Reading a nanobody interface on a four helix bundle protein

The starting design is a nanobody that sets all three of its CDR loops against a four helix bundle protein from Rhodospirillales, covering a target loop and the helices beside it.

Target sequence: MLLEVIYGELRDMWLVESQYEFSRFWLGQSRSYMSCAKARKRQPSLLVLMRLSQRLTSISAKYAAVATTEMERVNCYRLAALSDQVGNALGHQLLSGG

Starting nanobody: EVQLVESGGGLVQPGGSLRLSCAASGFTFDSFSRIGWVRRAPGKGEELVAYLNVLLGYTDYADSVKGRFTISADISKNTAYLQMNSLRVEDTAVYYCAKANDPDDGGVIHWGQGTLVTVSS

Folding the sequences together gives this model.
């Protein structure tokens, strides 16, 4: 659920082309991770969420440095919102001992 | 006019190396560019051999060329490259450079005219 929302938003912002790229670059996992996680209804581990959070922080900074159009500036806010969503999920998992 | 022009192809012996270049004119490679190298061997379909997401610095390669080919781009020179090492006869093909645009810009894929690579002893 969460990972599918993040993937959809990143794809809409032209920040990822495929689930293979998302799995490898954004999640730091094998290229089939997303399809397997969906099929097995697996929730992301703490490690996966930490990697995604790190990528969102890094890429948001790169994106902001090169954003020039109005749509690109709007996407900066969208990226910040995604970072908050992942940060909240990370926090909930840490507090639950996961 | 908008063009991608490939160069650097030629005849090379197995085990040799070539560096292909793809110069853009009429537009620029920028941080949002997606760049690919596609090859077409005689009697075969098109194969995406290398992919680069410039902003992410993410690359991906066809299994047939992984470890031998390297895609890169020099934004300041408006040029993309494919370094091909340890060439094999089966790498013989016409190589095309491709650039994909953001869907918000129409999502058009620009292609070059291709450069021929022949690997033969």
């Amino acid at each position: 659920m969460l990972l599918e929302v993040i993937y959809g938003e990143l794809r809409d912002m032209w920040l990822v082309e495929s689930q293979y790229e998302f799995s490898r670059f954004w999640l730091g996992q094998s290229r089939s991770y997303m399809s397997c996680a969906k099929a097995r209804k697996r929730q992301p581990s703490l490690l996966v969420l930490m990697r995604l959070s790190q990528r969102l922080t890094s890429i948001s900074a790169k994106y902001a440095a090169v954003a020039t159009t109005e749509m690109e500036r709007v996407n900066c806010y969208r990226l910040a919102a995604l970072s908050d969503q992942v940060g909240n999920a990370l926090g909930h998992q840490l507090l639950s001992g996961g | 006019e908008v063009q991608l022009v490939e160069s650097g192809g030629g005849l090379v012996q197995p085990g040799g190396s070539l560096r292909l270049s793809c110069a853009a004119s009429g537009f620029t490679f920028d941080s949002f560019s997606r760049i690919g190298w596609v090859r077409r061997a005689p009697g075969k379909g098109e194969e995406l051999v290398a992919y680069l997401n410039v902003l992410l610095g993410y690359t991906d390669y066809a299994d047939s060329v992984k470890g031998r080919f390297t895609i890169s781009a020099d934004i300041s020179k408006n040029t993309a490259y494919l370094q091909m090492n340890s060439l094999r006869v089966e790498d013989t093909a016409v190589y095309y450079c491709a650039k994909a645009n953001d869907p918000d810009d129409g999502g058009v894929i620009h292609w070059g005219q291709g450069t021929l690579v022949t690997v033969s002893s």

Numbering runs sequentially along each chain, and residues belong to the nanobody unless marked as the target's. Every structure and binding effect here is a computed prediction, with no experiment behind it.

In CDR1, F32 lies against target Y63, V66 and E72, while R34 reaches target W14 and E17. CDR2 places L56 on a hydrophobic patch of target F25, W26 and I59. Nearby, Y51 and N53 hydrogen bond to target E21, and Y58 and D60 engage target R24. In CDR3, A100, D102 and P103 gather around target W14.

Trial 1. What do F32->I and L55->G do together?

Result: Predicted affinity decreases sharply, and no reliable pose emerges. Isoleucine removes the ring that lay against target Y63, and glycine removes the side chain that rested on target K62. Either loss could matter.

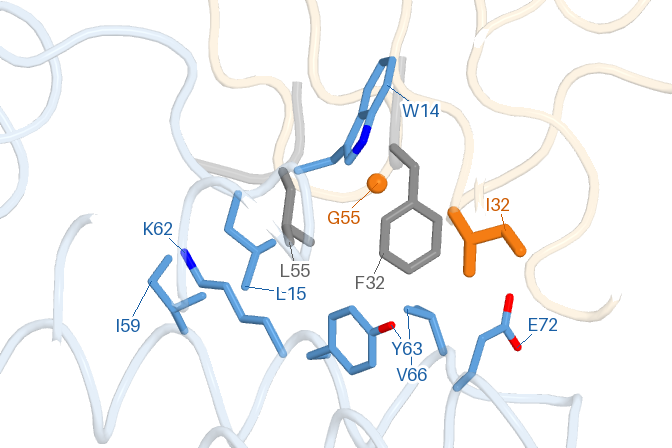
F32->I and L55->G near target K62, Y63 and V66, with old side chains gray, new ones orange and target residues blue. Here and below, any dashes link polar atoms that lie close in one sampled model; only those that persist from model to model count as bonds in the text.

Trial 2. How does the starting design take F32->M, L56->V, Y58->W and A100->R?

Result: It is expected to be a far weaker binder, with no dependable placement. Contacts with target Y63, F25, R24 and W14 are all at stake, so no single mutation can be blamed.

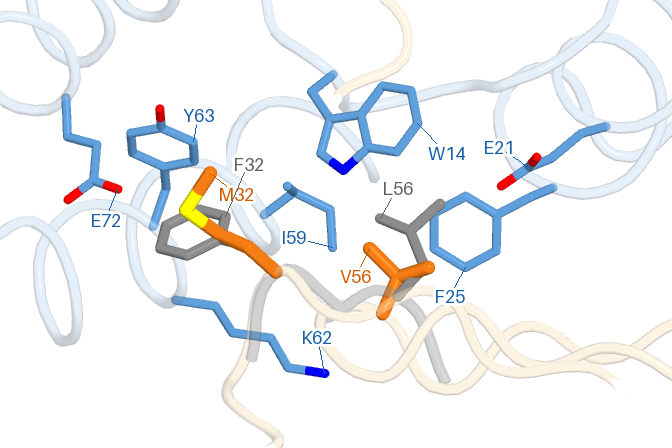
L56->V and F32->M, shown with target F25, I59 and Y63.

Trial 3. What about R34->T with Y58->E?

Result: Predicted affinity falls steeply, and the pose is uncertain. Threonine cannot reproduce the salt bridge to target E17, and glutamate would put a negative charge near target E21, a plausible source of repulsion.

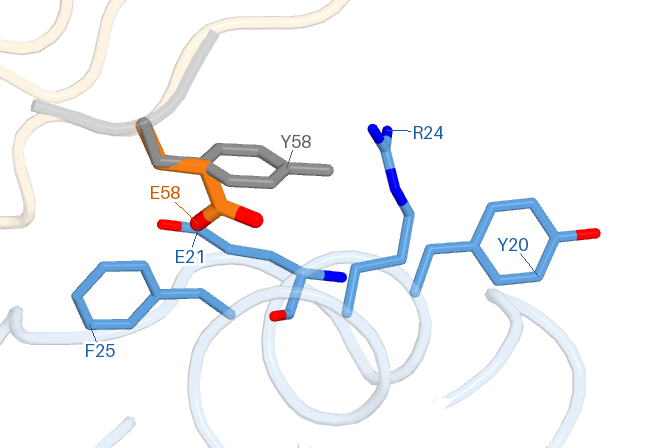
Y58->E, shown with target E21, R24 and F25.

Trial 4. What follows from Y51->L and Y58->S?

Result: A much weaker binder is expected, and its position is unresolved. Leucine lacks the hydroxyl that bonded to target E21, while serine is probably too small to cover target E21, R24 and F25 as Y58 does.

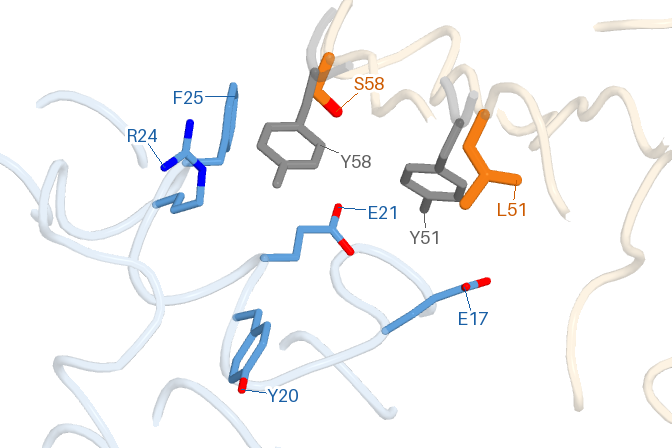
Y58->S and Y51->L near target E17, E21, R24 and F25.

Trial 5. What does A100->K do alone?

Result: Predicted affinity increases, and this becomes the best design so far. Lysine keeps alanine's contact with target W14 and adds a salt bridge to target E17. A long hydrocarbon stem with a positive tip seems well suited to an aromatic ring beside an acid. Y51 also moves its hydrogen bond from target E21 to target E17.

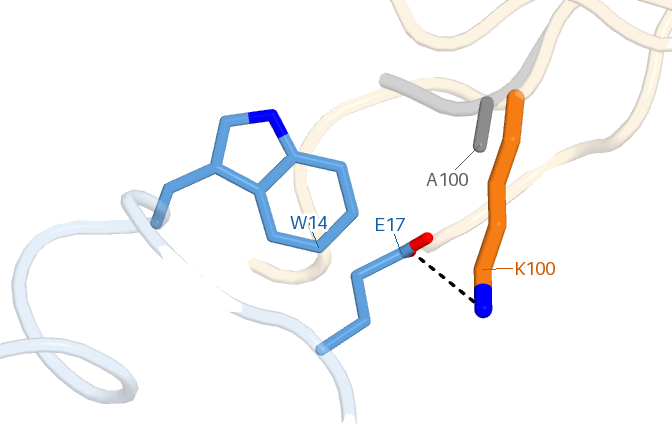
A100->K beside target W14 and E17.

Trial 6. With K100 carried forward, what does N101->G change?

Result: The variant is expected to be a weaker binder. Position 101 only grazes target W14 either way, but Y51 loses its bond to target E17 and D102 its packing against target W14. Glycine may loosen CDR3 and so disturb other residues.

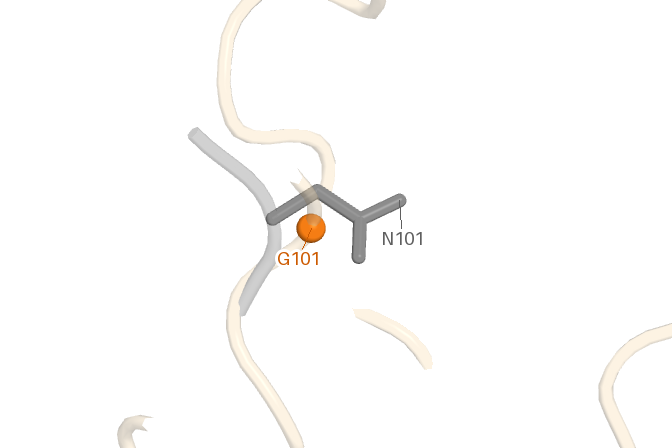
N101->G, with no target residue near enough to show.

Trial 7. How do K100->A and I109->V fare?

Result: Predicted affinity decreases. Alanine gives up the salt bridge to target E17 and scarcely reaches target W14, and Y51 switches back to target E21. Position 109 has no lasting contact in either form.

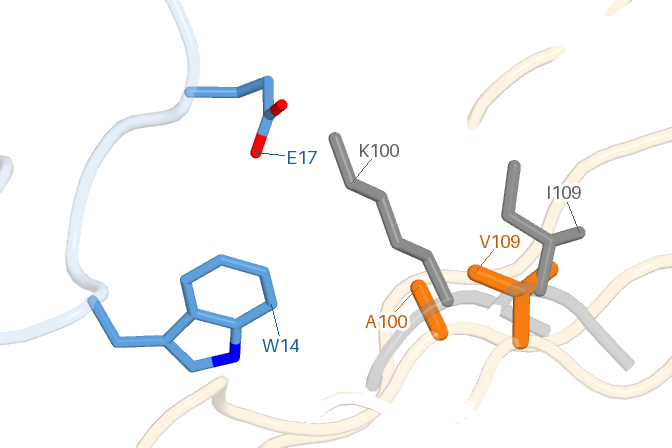
K100->A and I109->V, shown with target W14 and E17.

Trial 8. What happens with F32->S and N53->G?

Result: Binding is predicted to weaken, and the nanobody sits differently. F32 lay against target Y63, V66 and E72, and N53 bonded to target E21. Neither small replacement holds on to the target.

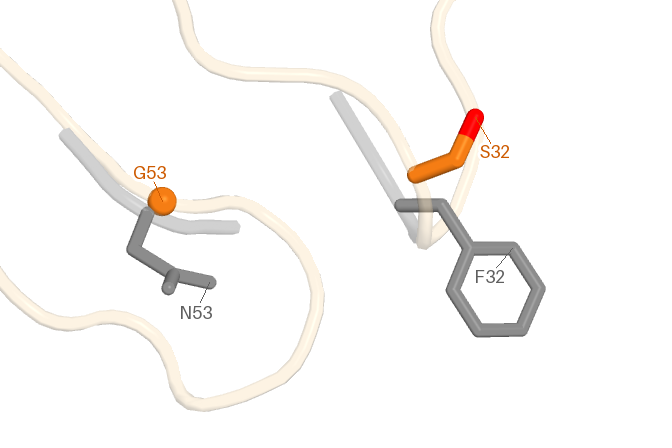
F32->S and N53->G, with no target residue within drawing range.

Trial 9. Does V108->T make a difference?

Result: Predicted affinity is essentially unchanged, and the mutation is not kept. Neither side chain at this CDR3 position steadily engages the target, which probably explains the tolerance.

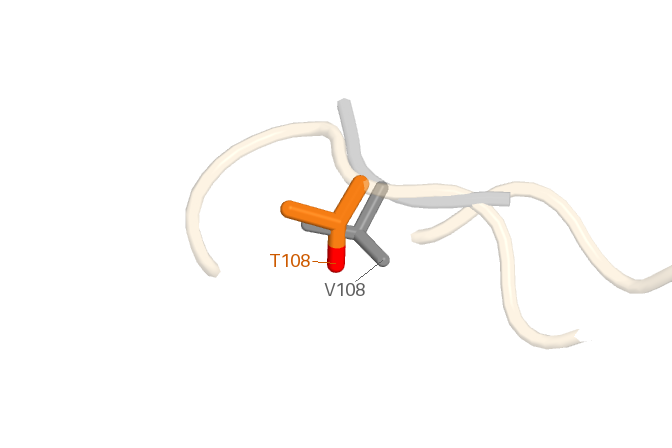
V108->T, with no target residue close by.

Trial 10. And I109->V by itself?

Result: Expected binding stays about the same, so I109 remains. Neither residue makes a stable target contact. This points to K100->A as the cause of the decline in trial 7.

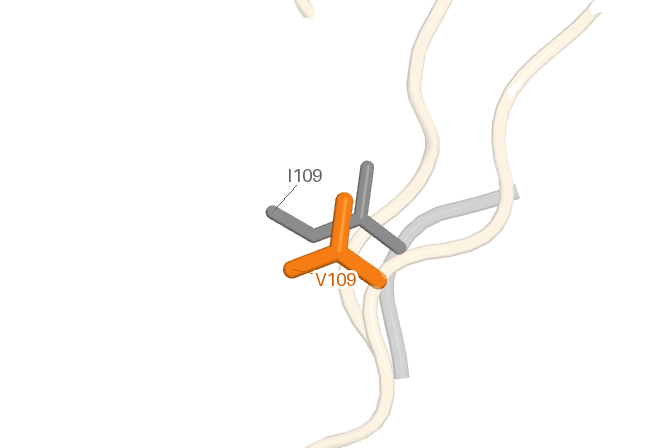
I109->V, with no target residue in view.

Trial 11. What comes of S31->T, L55->S, Y58->I and D102->S?

Result: There is a large decrease in predicted affinity, with no trustworthy pose. The original residues touched target V66, K62, R24 and W14, respectively. Losing the ring and hydroxyl of Y58 is one suspect, but all three loops change at once.

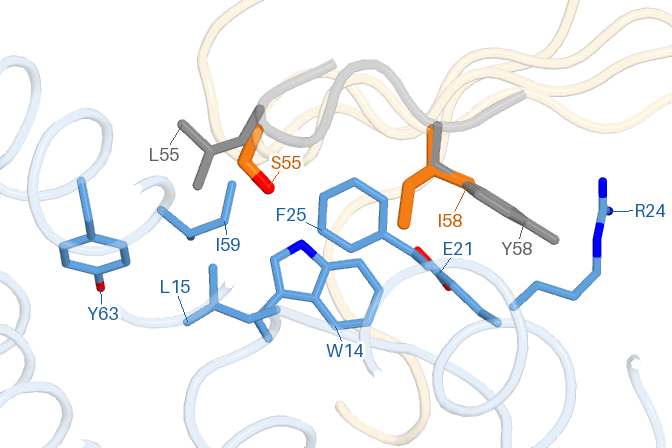
Y58->I and L55->S, shown with target E21, R24, F25 and I59.

Trial 12. How does the interface respond to L56->I?

Result: Predicted affinity holds roughly level, and leucine stays. Isoleucine still meets target F25 and I59 but no longer target W26, while Y51 gains a bond to target E21. The patch appears to accept either branched shape.

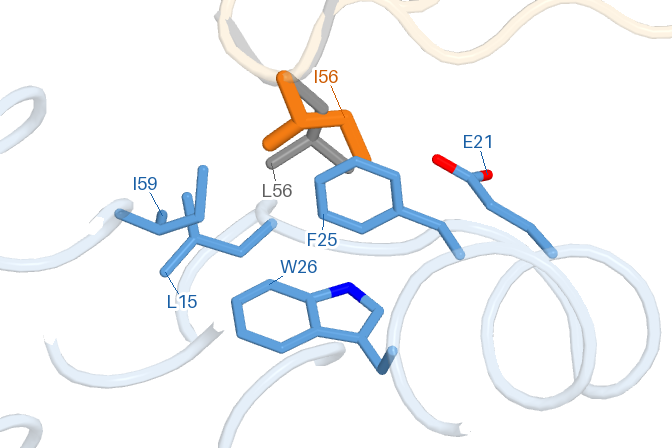
L56->I near target F25, W26 and I59.

Trial 13. What is the effect of N53->A, D102->G, P103->M and D104->S?

Result: The variant is expected to be a stronger binder, and all four mutations are carried forward. Methionine keeps proline's contact with target W14 and extends to target E72. A53 loses the hydrogen bond to target E21, G102 only brushes target W14, and position 104 stays out of steady contact.

R34 trades its contacts with target W14 for a bond to the backbone of target L15 and a salt bridge to target E21, while L56 leaves target W26. Removing two aspartates may also suit this acidic site, although the contributions cannot be separated.

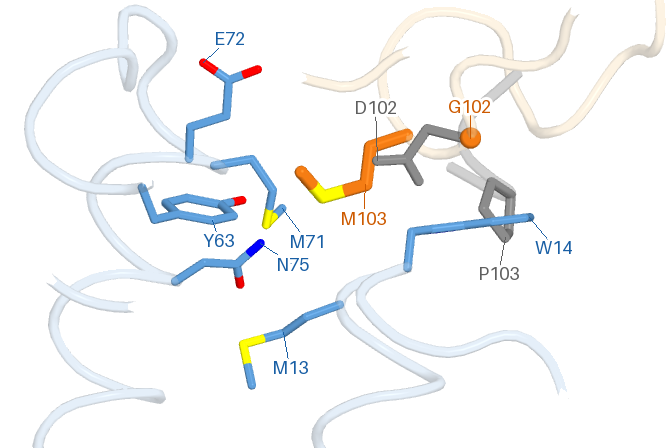
P103->M and D102->G, shown with target W14, M71 and E72.

Trial 14. Where do F32->G, L55->R, L56->V and G107->A lead?

Result: Predicted affinity drops greatly. The pose changes, and none of the new residues maintains a target contact. Hydrophobic packing against target Y63, F25 and I59 is lost at these positions, and arginine may be unwelcome beside the positive target K62.

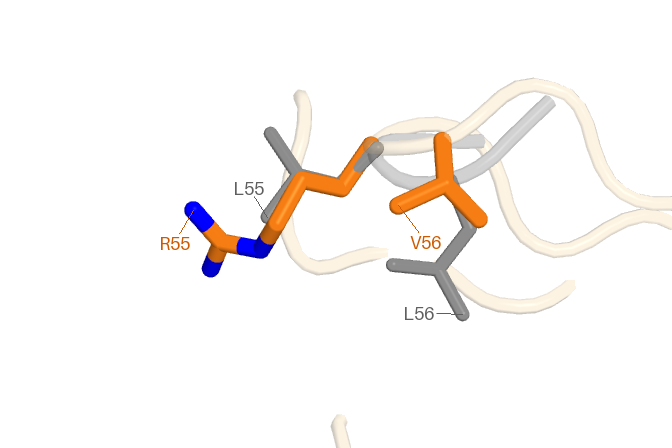
L56->V and L55->R, with no target residue near enough to draw.

Trial 15. What do T28->S and S33->D bring?

Result: Predicted affinity increases, making this the best design so far. Neither CDR1 position steadily touches the target before or after, so direct contacts do not explain the gain. The loop may settle differently: F32 recovers a backbone hydrogen bond to target W14, and R34 lies against target W14 and V16 while releasing the backbone of target L15.

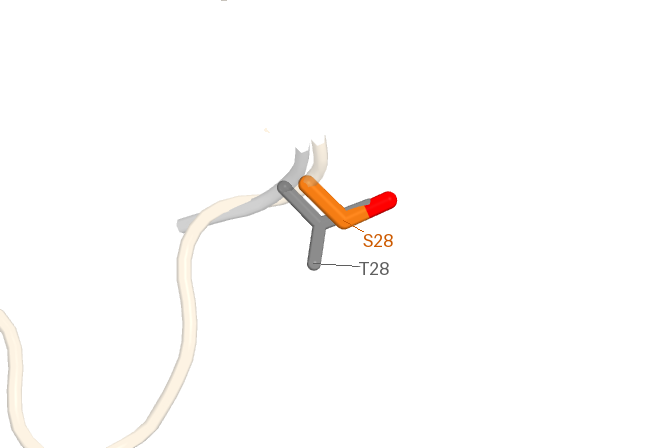
T28->S, with no target residue nearby.

Trial 16. How about L56->Y with G102->F?

Result: This is expected to be a far weaker binder. Tyrosine retains target F25 and I59 and bonds to target E21 and the backbone of target L15, while phenylalanine rests on target W14. Meanwhile, the F32 and R34 changes of trial 15 are reversed. The larger rings may win their contacts at the expense of CDR1.

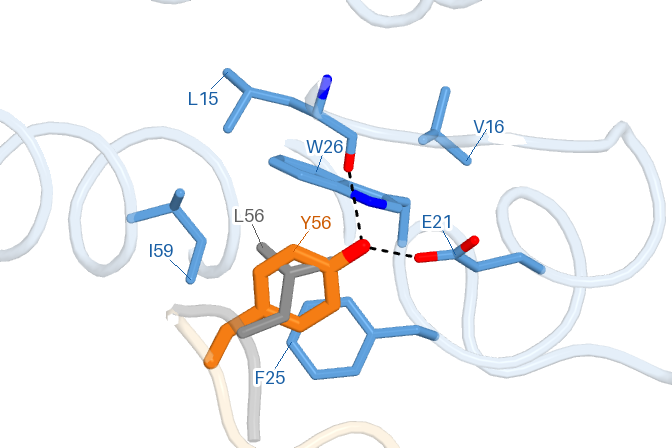
L56->Y among target L15, E21, F25 and I59.

Trial 17. What happens with S31->R, F32->Y, R34->Y and G107->S?

Result: Predicted affinity decreases steeply, leaving no convincing pose. Tyrosine at 34 cannot form the salt bridge to target E21, and added bulk at 31 and 32 may crowd target V66. G107 had only a glancing contact with target W14.

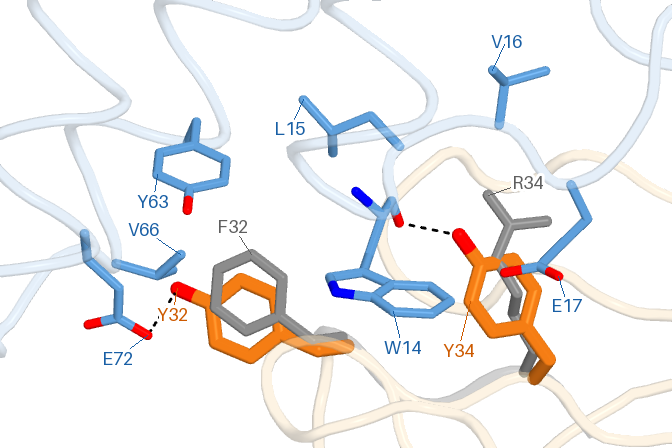
R34->Y and F32->Y near target W14, E17, Y63 and V66.

Trial 18. What do F32->L, Y51->H, Y58->K and N101->M do?

Result: Much weaker binding is predicted, and the nanobody cannot be placed reliably. The rings that met target Y63 and F25 are gone, and the shorter histidine may miss target E17. Any of these could contribute, as could changing N101, which only skimmed target W14.

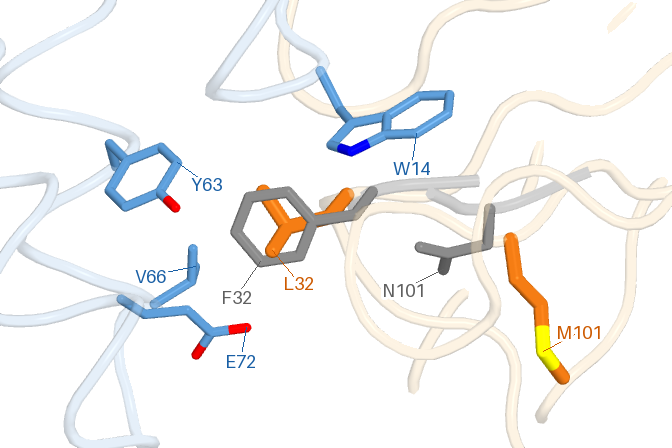
F32->L and N101->M near target W14, Y63, V66 and E72.

The best design overall comes from trial 15 and is expected to be a far stronger binder than the start, with a confidently predicted interface. It carries T28->S, S33->D, N53->A, A100->K, D102->G, P103->M and D104->S.

Final nanobody: EVQLVESGGGLVQPGGSLRLSCAASGFSFDSFDRIGWVRRAPGKGEELVAYLAVLLGYTDYADSVKGRFTISADISKNTAYLQMNSLRVEDTAVYYCAKKNGMSDGGVIHWGQGTLVTVSS

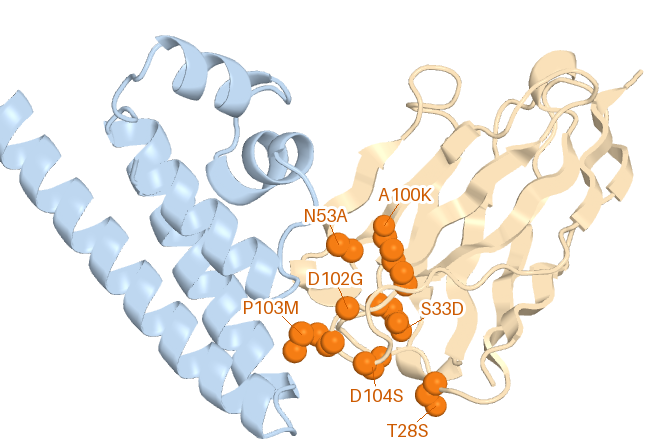
The whole final complex, with the target pale blue, the nanobody pale orange and side chains that differ from the start as orange spheres.

Against this target, the predictions favor long, positive side chains that lie along target W14 and reach neighboring acids. K100, paired with target E17, is the only gain isolated by a single mutation, and R34 plays a similar part with target E21. Around them, Y51 offers a hydroxyl to target E17, M103 spans target W14 and E72, and the untested D60 pairs with target R24.

On the helices, the predictions favor keeping phenylalanine at 32 against target Y63 and V66, tyrosine at 58 against target R24 and F25, leucine at 55 against target K62, and leucine or isoleucine at 56. Every variant replacing F32, R34, L55 or Y58 fares worse, though always alongside other mutations. The predictions also argue against glycine at 101 and against adding rings at 56 and 102 together, even though those rings make new contacts.